The starting design is a 70-residue minibinder that lays two helices and their connecting loop against its target, a response regulator receiver domain-containing protein from Paludibacter.

Target sequence: MKILICESNPLLMQLMGKELMAEQNEVRLAWVGEKMTSQLTSFAPDILITEVLLPHMNGFEFIHNARLQFPKMMIVVISSLSSNRLIELIFRLGADEFISKPFDPTHLNIHIQKAIQGKKNSFISNAIDYVTKI

Starting binder: MTEEQRQAEQVVERLLRFAKNLLANPASGLTADDSKFLFLATIEYKYGDQGPEGQDLVRRAKERIDEVVN

Here is the predicted structure of the unmutated complex.
Amino acid sequence: MKILICESNPLLMQLMGKELMAEQNEVRLAWVGEKMTSQLTSFAPDILITEVLLPHMNGFEFIHNARLQFPKMMIVVISSLSSNRLIELIFRLGADEFISKPFDPTHLNIHIQKAIQGKKNSFISNAIDYVTKI
Amino acid sequence: MTEEQRQAEQVVERLLRFAKNLLANPASGLTADDSKFLFLATIEYKYGDQGPEGQDLVRRAKERIDEVVN
Repeated sequence: MKILICESNPLLMQLMGKELMAEQNEVRLAWVGEKMTSQLTSFAPDILITEVLLPHMNGFEFIHNARLQFPKMMIVVISSLSSNRLIELIFRLGADEFISKPFDPTHLNIHIQKAIQGKKNSFISNAIDYVTKI
Repeated sequence: MTEEQRQAEQVVERLLRFAKNLLANPASGLTADDSKFLFLATIEYKYGDQGPEGQDLVRRAKERIDEVVN
């Protein structure tokens, strides 16, 4: 799969990249700013893994615009954000999964596979609802 | 104004524009209270612990979003 990682901590970003590349994914890394937006558009990843607490930009707008541009893309937020209300708003803006920092990067692939399965199950449920609407 | 202050004002301006866009788009699923909360919580997270200048930015941001929501 094609995975874009947007993280401001260079060591964490490299550890996440290494873990996902070991699973035969095509991984791109973006630190901050215009590279995140331009790589999102040019790379068109299957999965976006991003922080929202980013210096000098609006990470919430980034997620919302990413969802608007790519309705089917998997969006995973990894953040130290602790406000339950902000986390709920992240999902309303288009995120599919939230992972709290600190987290173990060696477990990242397991979290991604769970998020993929949860999204597939939601799609099946929505299709059933559409057929059964009165 | 310092470069740091200029950058912070630009961030506040972008966050305010995003809040306005959410309020103007009912398909977003966010209420006016949600959009205001998102704006203020983000500003507080970024600048709330940066001394008197950060607190002044937060205070002015509250005034600005109240004008947009009212």

The binder's first helix runs along the target's His56, Asn58, Phe60, Glu61 and His64. Its loop rests on Leu89, Arg92 and Leu93, and its second helix stretches from Arg85 and Leu86 across Phe60 to Leu53 and Leu54. Throughout, residues numbered below 50 are the binder's and those above are the target's.

Every structure here is a prediction, and every outcome is inferred from those models without any measurement. Each variant is built on, and compared with, the best design so far, which I call the working design.

The first variant is V12I/D34E/T42F. Val12 has no steady target contact, Asp34 forms salt bridges with the target's Arg85 and Arg92 and touches Leu89, and Thr42 lies against Phe60. It ranks far lower, with no reliable binding pose. A phenyl ring may be too bulky at 42, but the mutations cannot be separated.

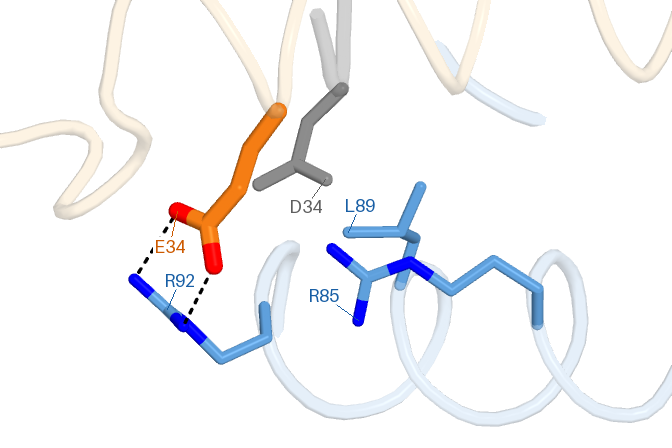
D34E beside Arg85, Leu89 and Arg92, with the old side chain gray, the new one orange and target residues blue. Dashes in these pictures mark polar contacts in a single prediction; the discussion ignores those that don't recur across predictions.

F18W/D34E pairs the same longer acid with a change to Phe18, which sits against the target's Phe60, Glu61 and His64. Predicted affinity decreases. Again the binder finds no convincing placement, so there are no contacts to explain why.

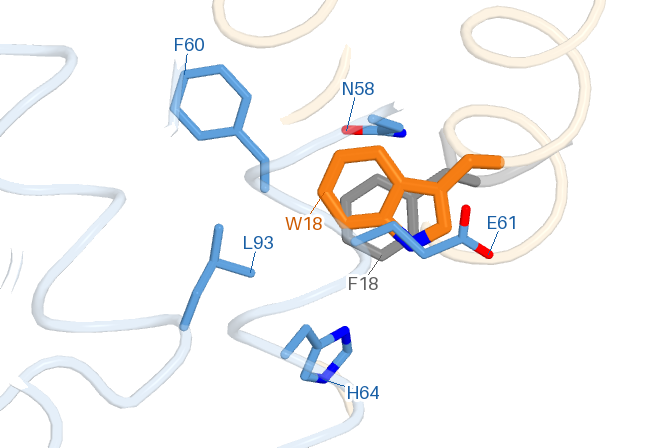
F18W with the target's Asn58, Phe60, Glu61, His64 and Leu93.

F18W/D34E/K46L also replaces Lys46, which hydrogen-bonds to the backbone of the target's Leu54. This comes out far behind in the prediction. Leucine cannot make that side-chain bond, though with the pose uncertain, this explanation is only a guess.

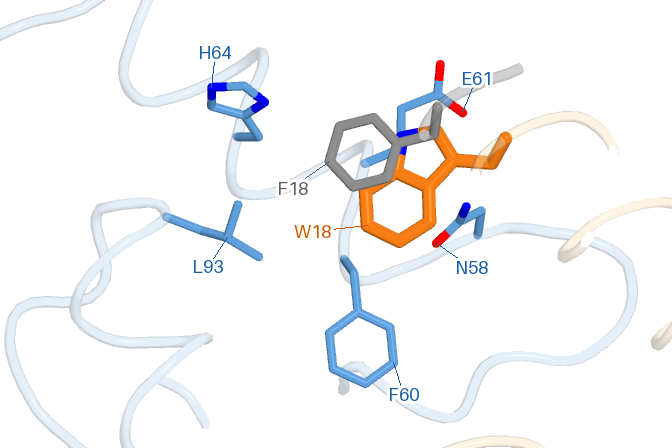
F18W near target residues Asn58, Phe60, Glu61, His64 and Leu93.

F18W/L30M/K46L keeps Asp34 and instead changes Leu30, the loop residue resting on the target's Leu89, Arg92 and Leu93. Predicted affinity increases, and this becomes the working design. Trp18 keeps Phe60 and Glu61, reaches Asn58 and hydrogen-bonds to His64, something phenylalanine cannot do without a ring NH. Met30 retains leucine's partners, Leu46 settles against Pro55 and His56, and Arg14 trades its bond to the His56 backbone for a salt bridge with Glu61. Since the previous variant also carries F18W/K46L, their value appears to depend on what occupies 30, 34 or both.

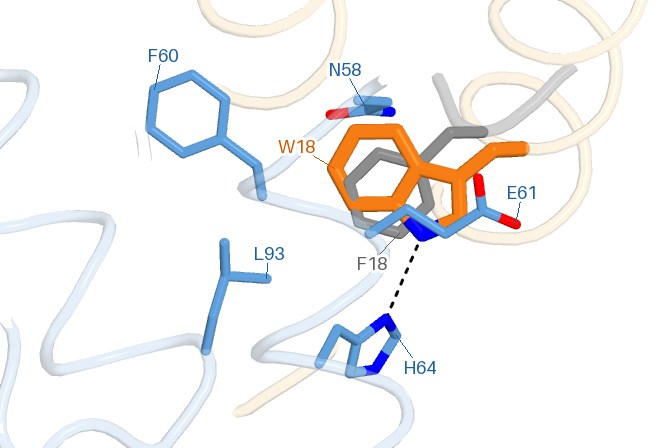
F18W and the surrounding Asn58, Phe60, Glu61, His64 and Leu93 of the target.

D34E/F37L alters the arginine-binding aspartate along with Phe37, which covers the target's Arg85 and Leu86. The variant ranks lower. Both new side chains keep their partners, but Trp18 loses its bond to His64 and Asp33 loses a salt bridge to Arg85. A small shift of the whole binder may be responsible.

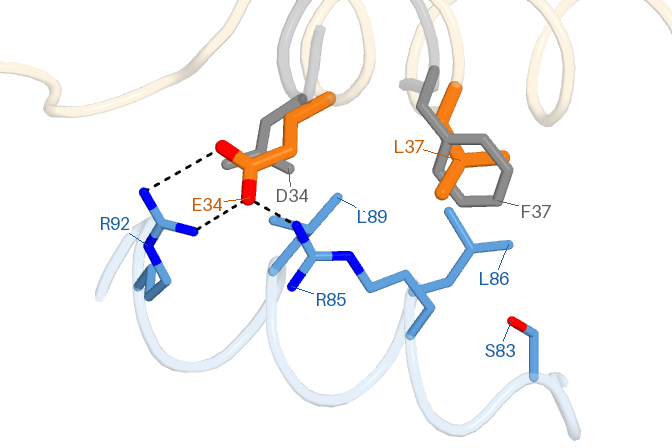
D34E/F37L facing the target's Ser83, Arg85, Leu86, Leu89 and Arg92.

R14K/L15F changes Arg14, paired with the target's Glu61, and Leu15, which leans on Asn58. Predicted affinity decreases sharply. Lys14 holds no steady contact despite keeping the charge, Phe15 lies against Met57 and Asn58, and the Trp18 bond to His64 disappears. Lysine's shorter reach, crowding by the ring, or both could account for this.

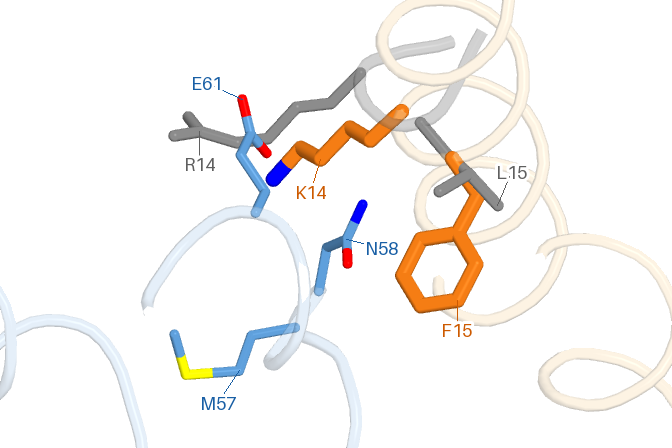
R14K/L15F with target residues Met57, Asn58 and Glu61.

In S28T/Y45L, the outgoing Ser28 only grazes the target's Arg92, while Tyr45 lies on Leu53 and hydrogen-bonds to its backbone. The result comes out behind in the prediction. Thr28 remains peripheral, and Leu45 touches Leu53 and Phe60 but has no hydroxyl for the bond. That loss is a plausible cause, though Met30 also slips off Arg92.

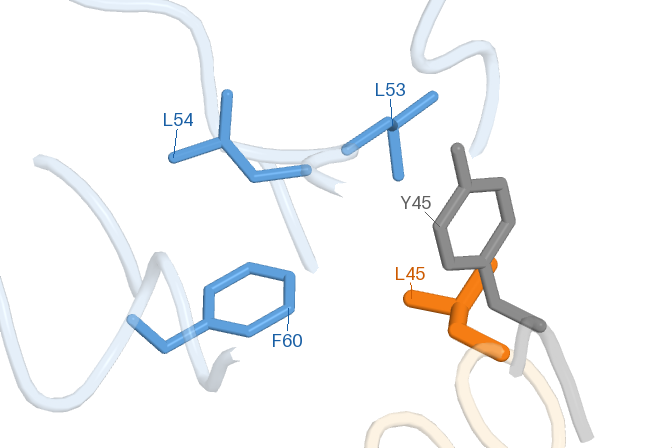
Y45L beside the target's Leu53, Leu54 and Phe60.

L23V/A41V involves Leu23, which has no regular target contact, and Ala41, which touches the target's Leu86. It ranks higher and becomes the working design. Val23 stays out of the interface, Val41 spans Phe60 and Leu86, and Phe37 gains Leu89. Better filling of this hydrophobic patch may outweigh another loss of the Trp18 bond to His64, though an indirect effect of Val23 is possible.

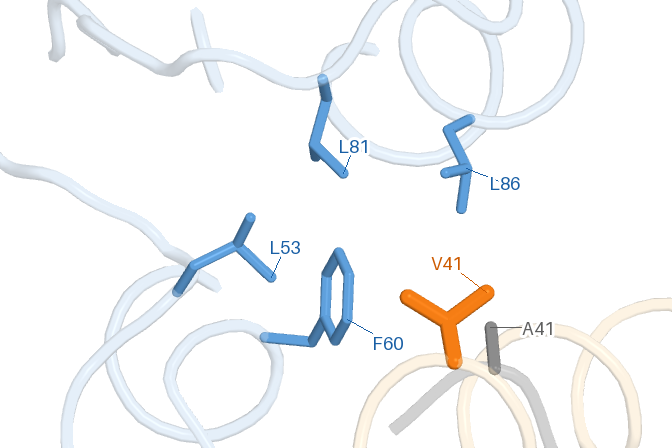
A41V among the target's Leu53, Phe60, Leu81 and Leu86.

L15S acts alone on the leucine lying against the target's Asn58. Predicted affinity increases, so the serine is carried forward. Ser15 hydrogen-bonds to Asn58, Trp18 regains its bond to His64, and Arg14 packs against Glu61. A small hydroxyl side chain probably suits the asparagine's polar amide better than a hydrocarbon does, and may let the helix sit closer.

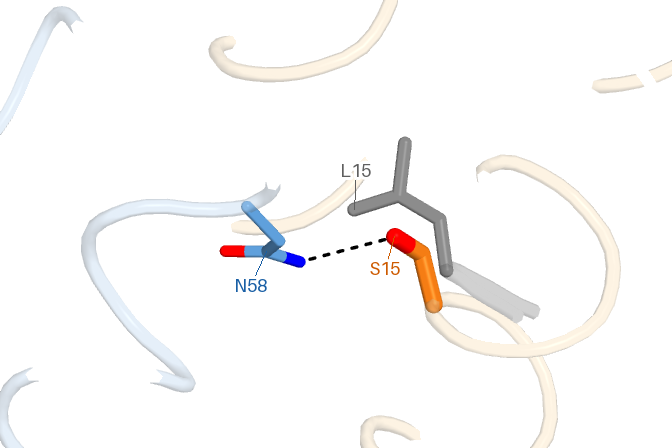
L15S next to the target's Asn58.

G29E/D34E/F37I changes Gly29, which brushes the target's Arg92, the bridging Asp34, and Phe37, now on Arg85, Leu86 and Leu89. The ranking is about the same, and the working design stays. Glu29 makes a backbone hydrogen bond to Arg92, Glu34 bridges to Arg92 but not Arg85, and Ile37 hardly reaches the target. Gains and losses may cancel, or these contacts may matter little.

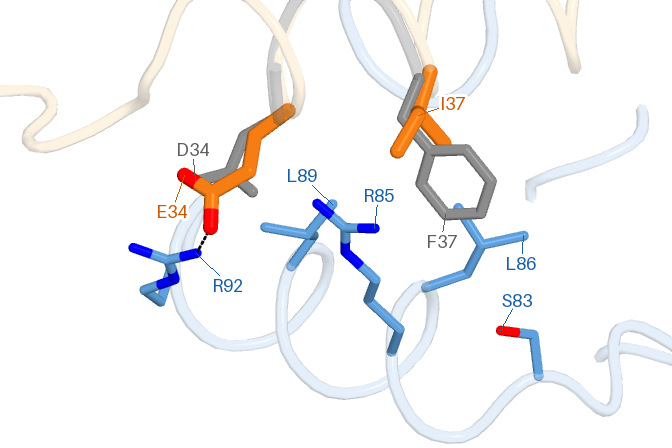
D34E/F37I with the target's Ser83, Arg85, Leu86, Leu89 and Arg92.

W18F/M30Q/T42E replaces Trp18, spread across the target's Asn58, Phe60, Glu61, His64 and Leu93; Met30, on Leu89, Arg92 and Leu93; and Thr42, now hydrogen-bonded to Asn58. It falls far behind in the prediction. Phe18 covers less surface and cannot bond to His64, polar Gln30 only skims the leucines, and Glu42 lies against Asn58 and Phe60 without the hydrogen bond. Any of these could contribute.

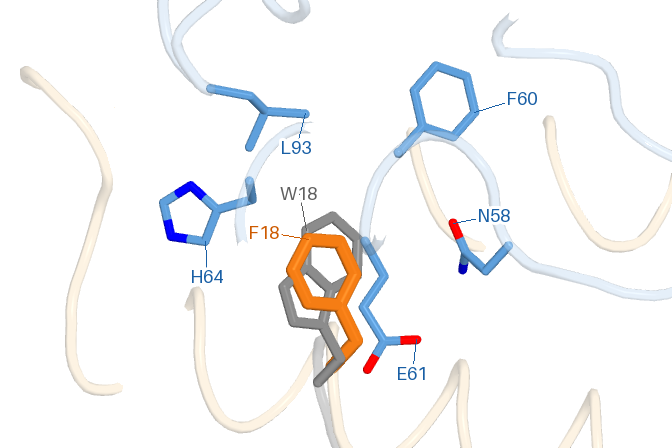
W18F opposite the target's Asn58, Phe60, Glu61, His64 and Leu93.

L22M/D34E/L46F changes Asp34 together with Leu22, which touches the target's Leu93, and Leu46, which rests on Pro55. Predicted affinity decreases. Met22 moves to His64, Glu34 drops the Arg85 bridge, and Phe46 spreads over Leu53, Leu54 and Pro55. Thr42 loses its bond to Asn58 and Trp18 its contact there, suggesting that the added coverage comes at the expense of the central fit.

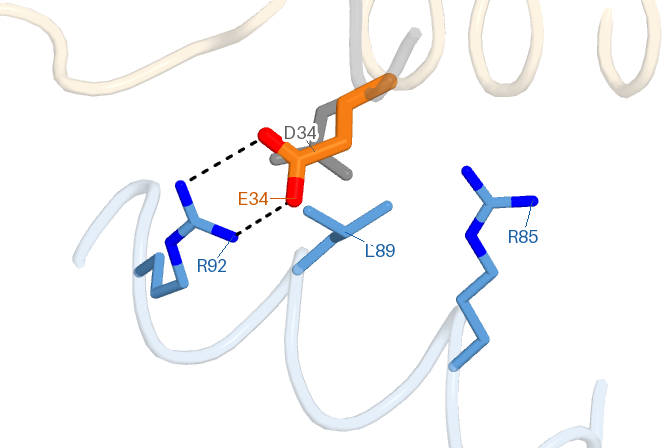
D34E near target residues Arg85, Leu89 and Arg92.

F37A/V41A/T42N takes on Phe37 over the target's Arg85, Leu86 and Leu89, Val41 on Phe60 and Leu86, and Thr42 at Asn58. Predicted affinity is essentially unchanged, and the mutations are not kept. Ala37 makes only glancing contact, but Ala41 still reaches both partners, and Asn42 bonds to the Met57 backbone while touching Asn58 and Phe60. Either the new contacts compensate or bulk at 37 and 41 is dispensable here.

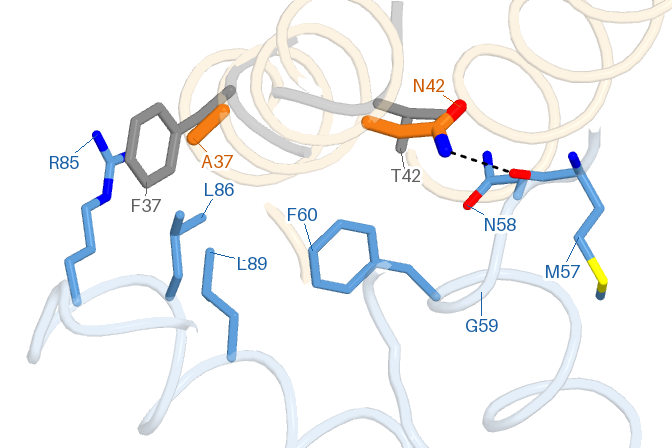
F37A/T42N with the target's Met57, Asn58, Gly59, Phe60, Arg85, Leu86 and Leu89.

D34E by itself lengthens the acid that bridges the target's Arg85 and Arg92. It comes out about level in the prediction and is not adopted. Glu34 keeps Arg92 and Leu89 but lets go of Arg85, while Gly29 gains a backbone bond to Arg92. Either acid seems to serve in this background, which cautions against blaming glutamate alone for the earlier declines.

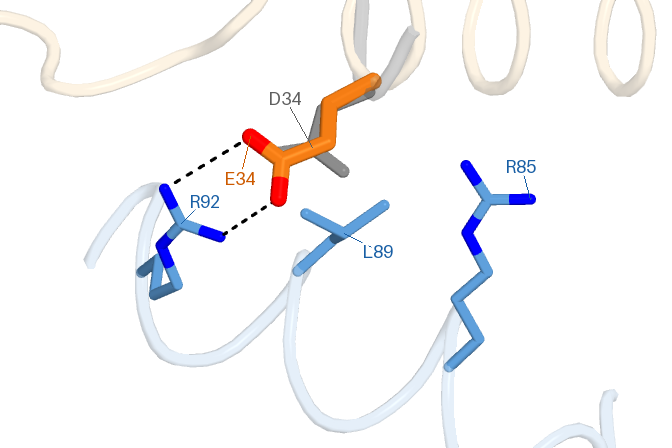
D34E alongside the target's Arg85, Leu89 and Arg92.

R14P/D33L/Y45F replaces Arg14, the partner of the target's Glu61; Asp33, which has a backbone hydrogen bond with Arg85; and Tyr45, bonded to the Leu53 backbone. The variant ranks lower. Pro14 scarcely meets Glu61, Leu33 has no steady contact, and Phe45 still covers Leu53 and Leu54 but lacks the hydroxyl. The lost polar interactions are a likely cause, and proline may also distort the helix.

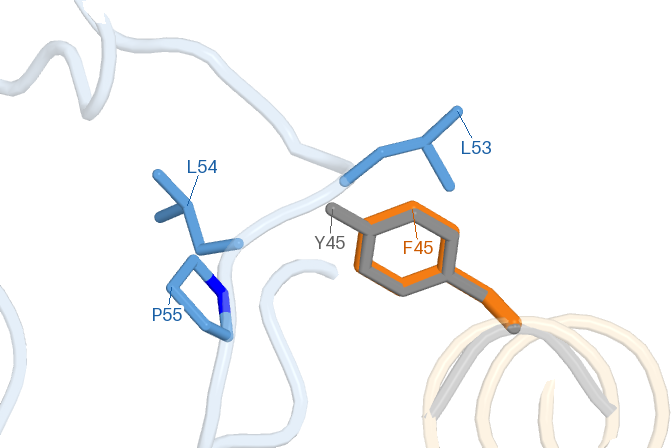
Y45F beside the target's Leu53, Leu54 and Pro55.

W18H/L46Y swaps the tryptophan around the target's Phe60 and His64, and the leucine on Pro55. A large decrease in predicted affinity follows. His18 still bonds to His64 but otherwise touches only Glu61, which suggests that the bond cannot substitute for the indole's broad packing. Tyr46 covers Leu53 through Pro55 and bonds to the Leu54 backbone, but Thr42 and Tyr45 lose their hydrogen bonds, so it may share the blame.

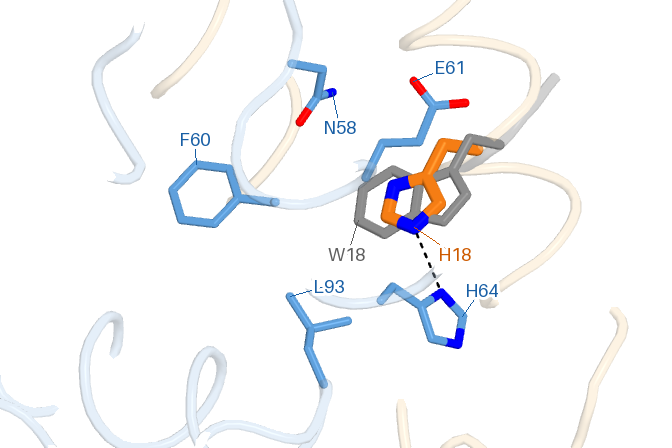
W18H with target residues Asn58, Phe60, Glu61, His64 and Leu93.

Q10R/D34E combines Gln10, which has no consistent target contact, with the aspartate between the target's two arginines. The ranking hardly moves, and the working design stands. Arg10 finds no partner either, and Glu34 again keeps Arg92 and Leu89. Gln7 and Val11 pick up His56, apparently to little net effect.

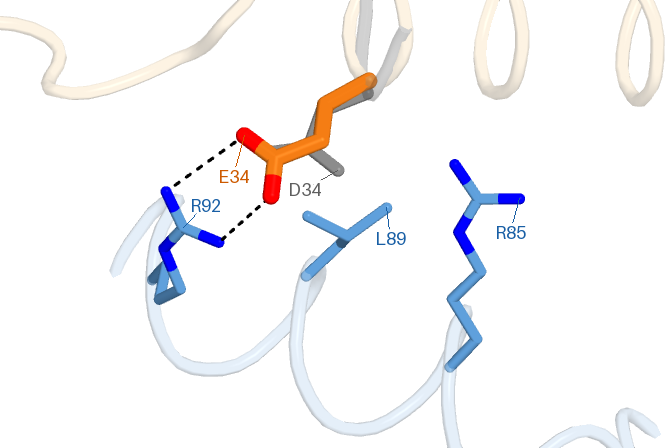
D34E facing Arg85, Leu89 and Arg92 on the target.

The best design overall is the start plus L15S/F18W/L23V/L30M/A41V/K46L. It ranks far higher than the starting design, and its interface is confidently predicted.

Final binder: MTEEQRQAEQVVERSLRWAKNLVANPASGMTADDSKFLFLVTIEYLYGDQGPEGQDLVRRAKERIDEVVN

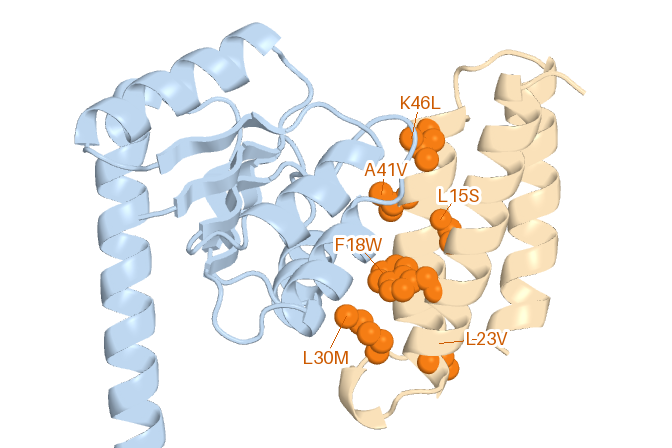
The final complex, with the target pale blue, the binder pale orange and side chains that differ from the start as orange spheres.

For this target, the predictions favor a broad hydrophobic face edged with polar partners. At its center, they favor tryptophan at binder position 18, covering the target's Phe60 and Leu93 while hydrogen-bonding to His64. Around it belong nonpolar side chains: Leu22 and Met30 toward Leu93, Leu38 and Val41 on Phe60, and Leu46 on Pro55. Position 37 appears more forgiving.

On the polar side, the clearest lesson is a small hydrogen-bonding residue at 15 for the target's Asn58, since L15S is the one gain traced to a single mutation. The models also favor Arg14 for Glu61, Thr42 or possibly asparagine near Asn58, Tyr45 for the Leu53 backbone, and an acid at 34 for Arg92, with aspartate also reaching Arg85.

They argue against smaller rings at 18, glutamine at 30, losing Arg14 or the Tyr45 hydroxyl, and aromatic bulk at 15, 42 or 46. Those warnings all come from combined mutations, so each is tentative.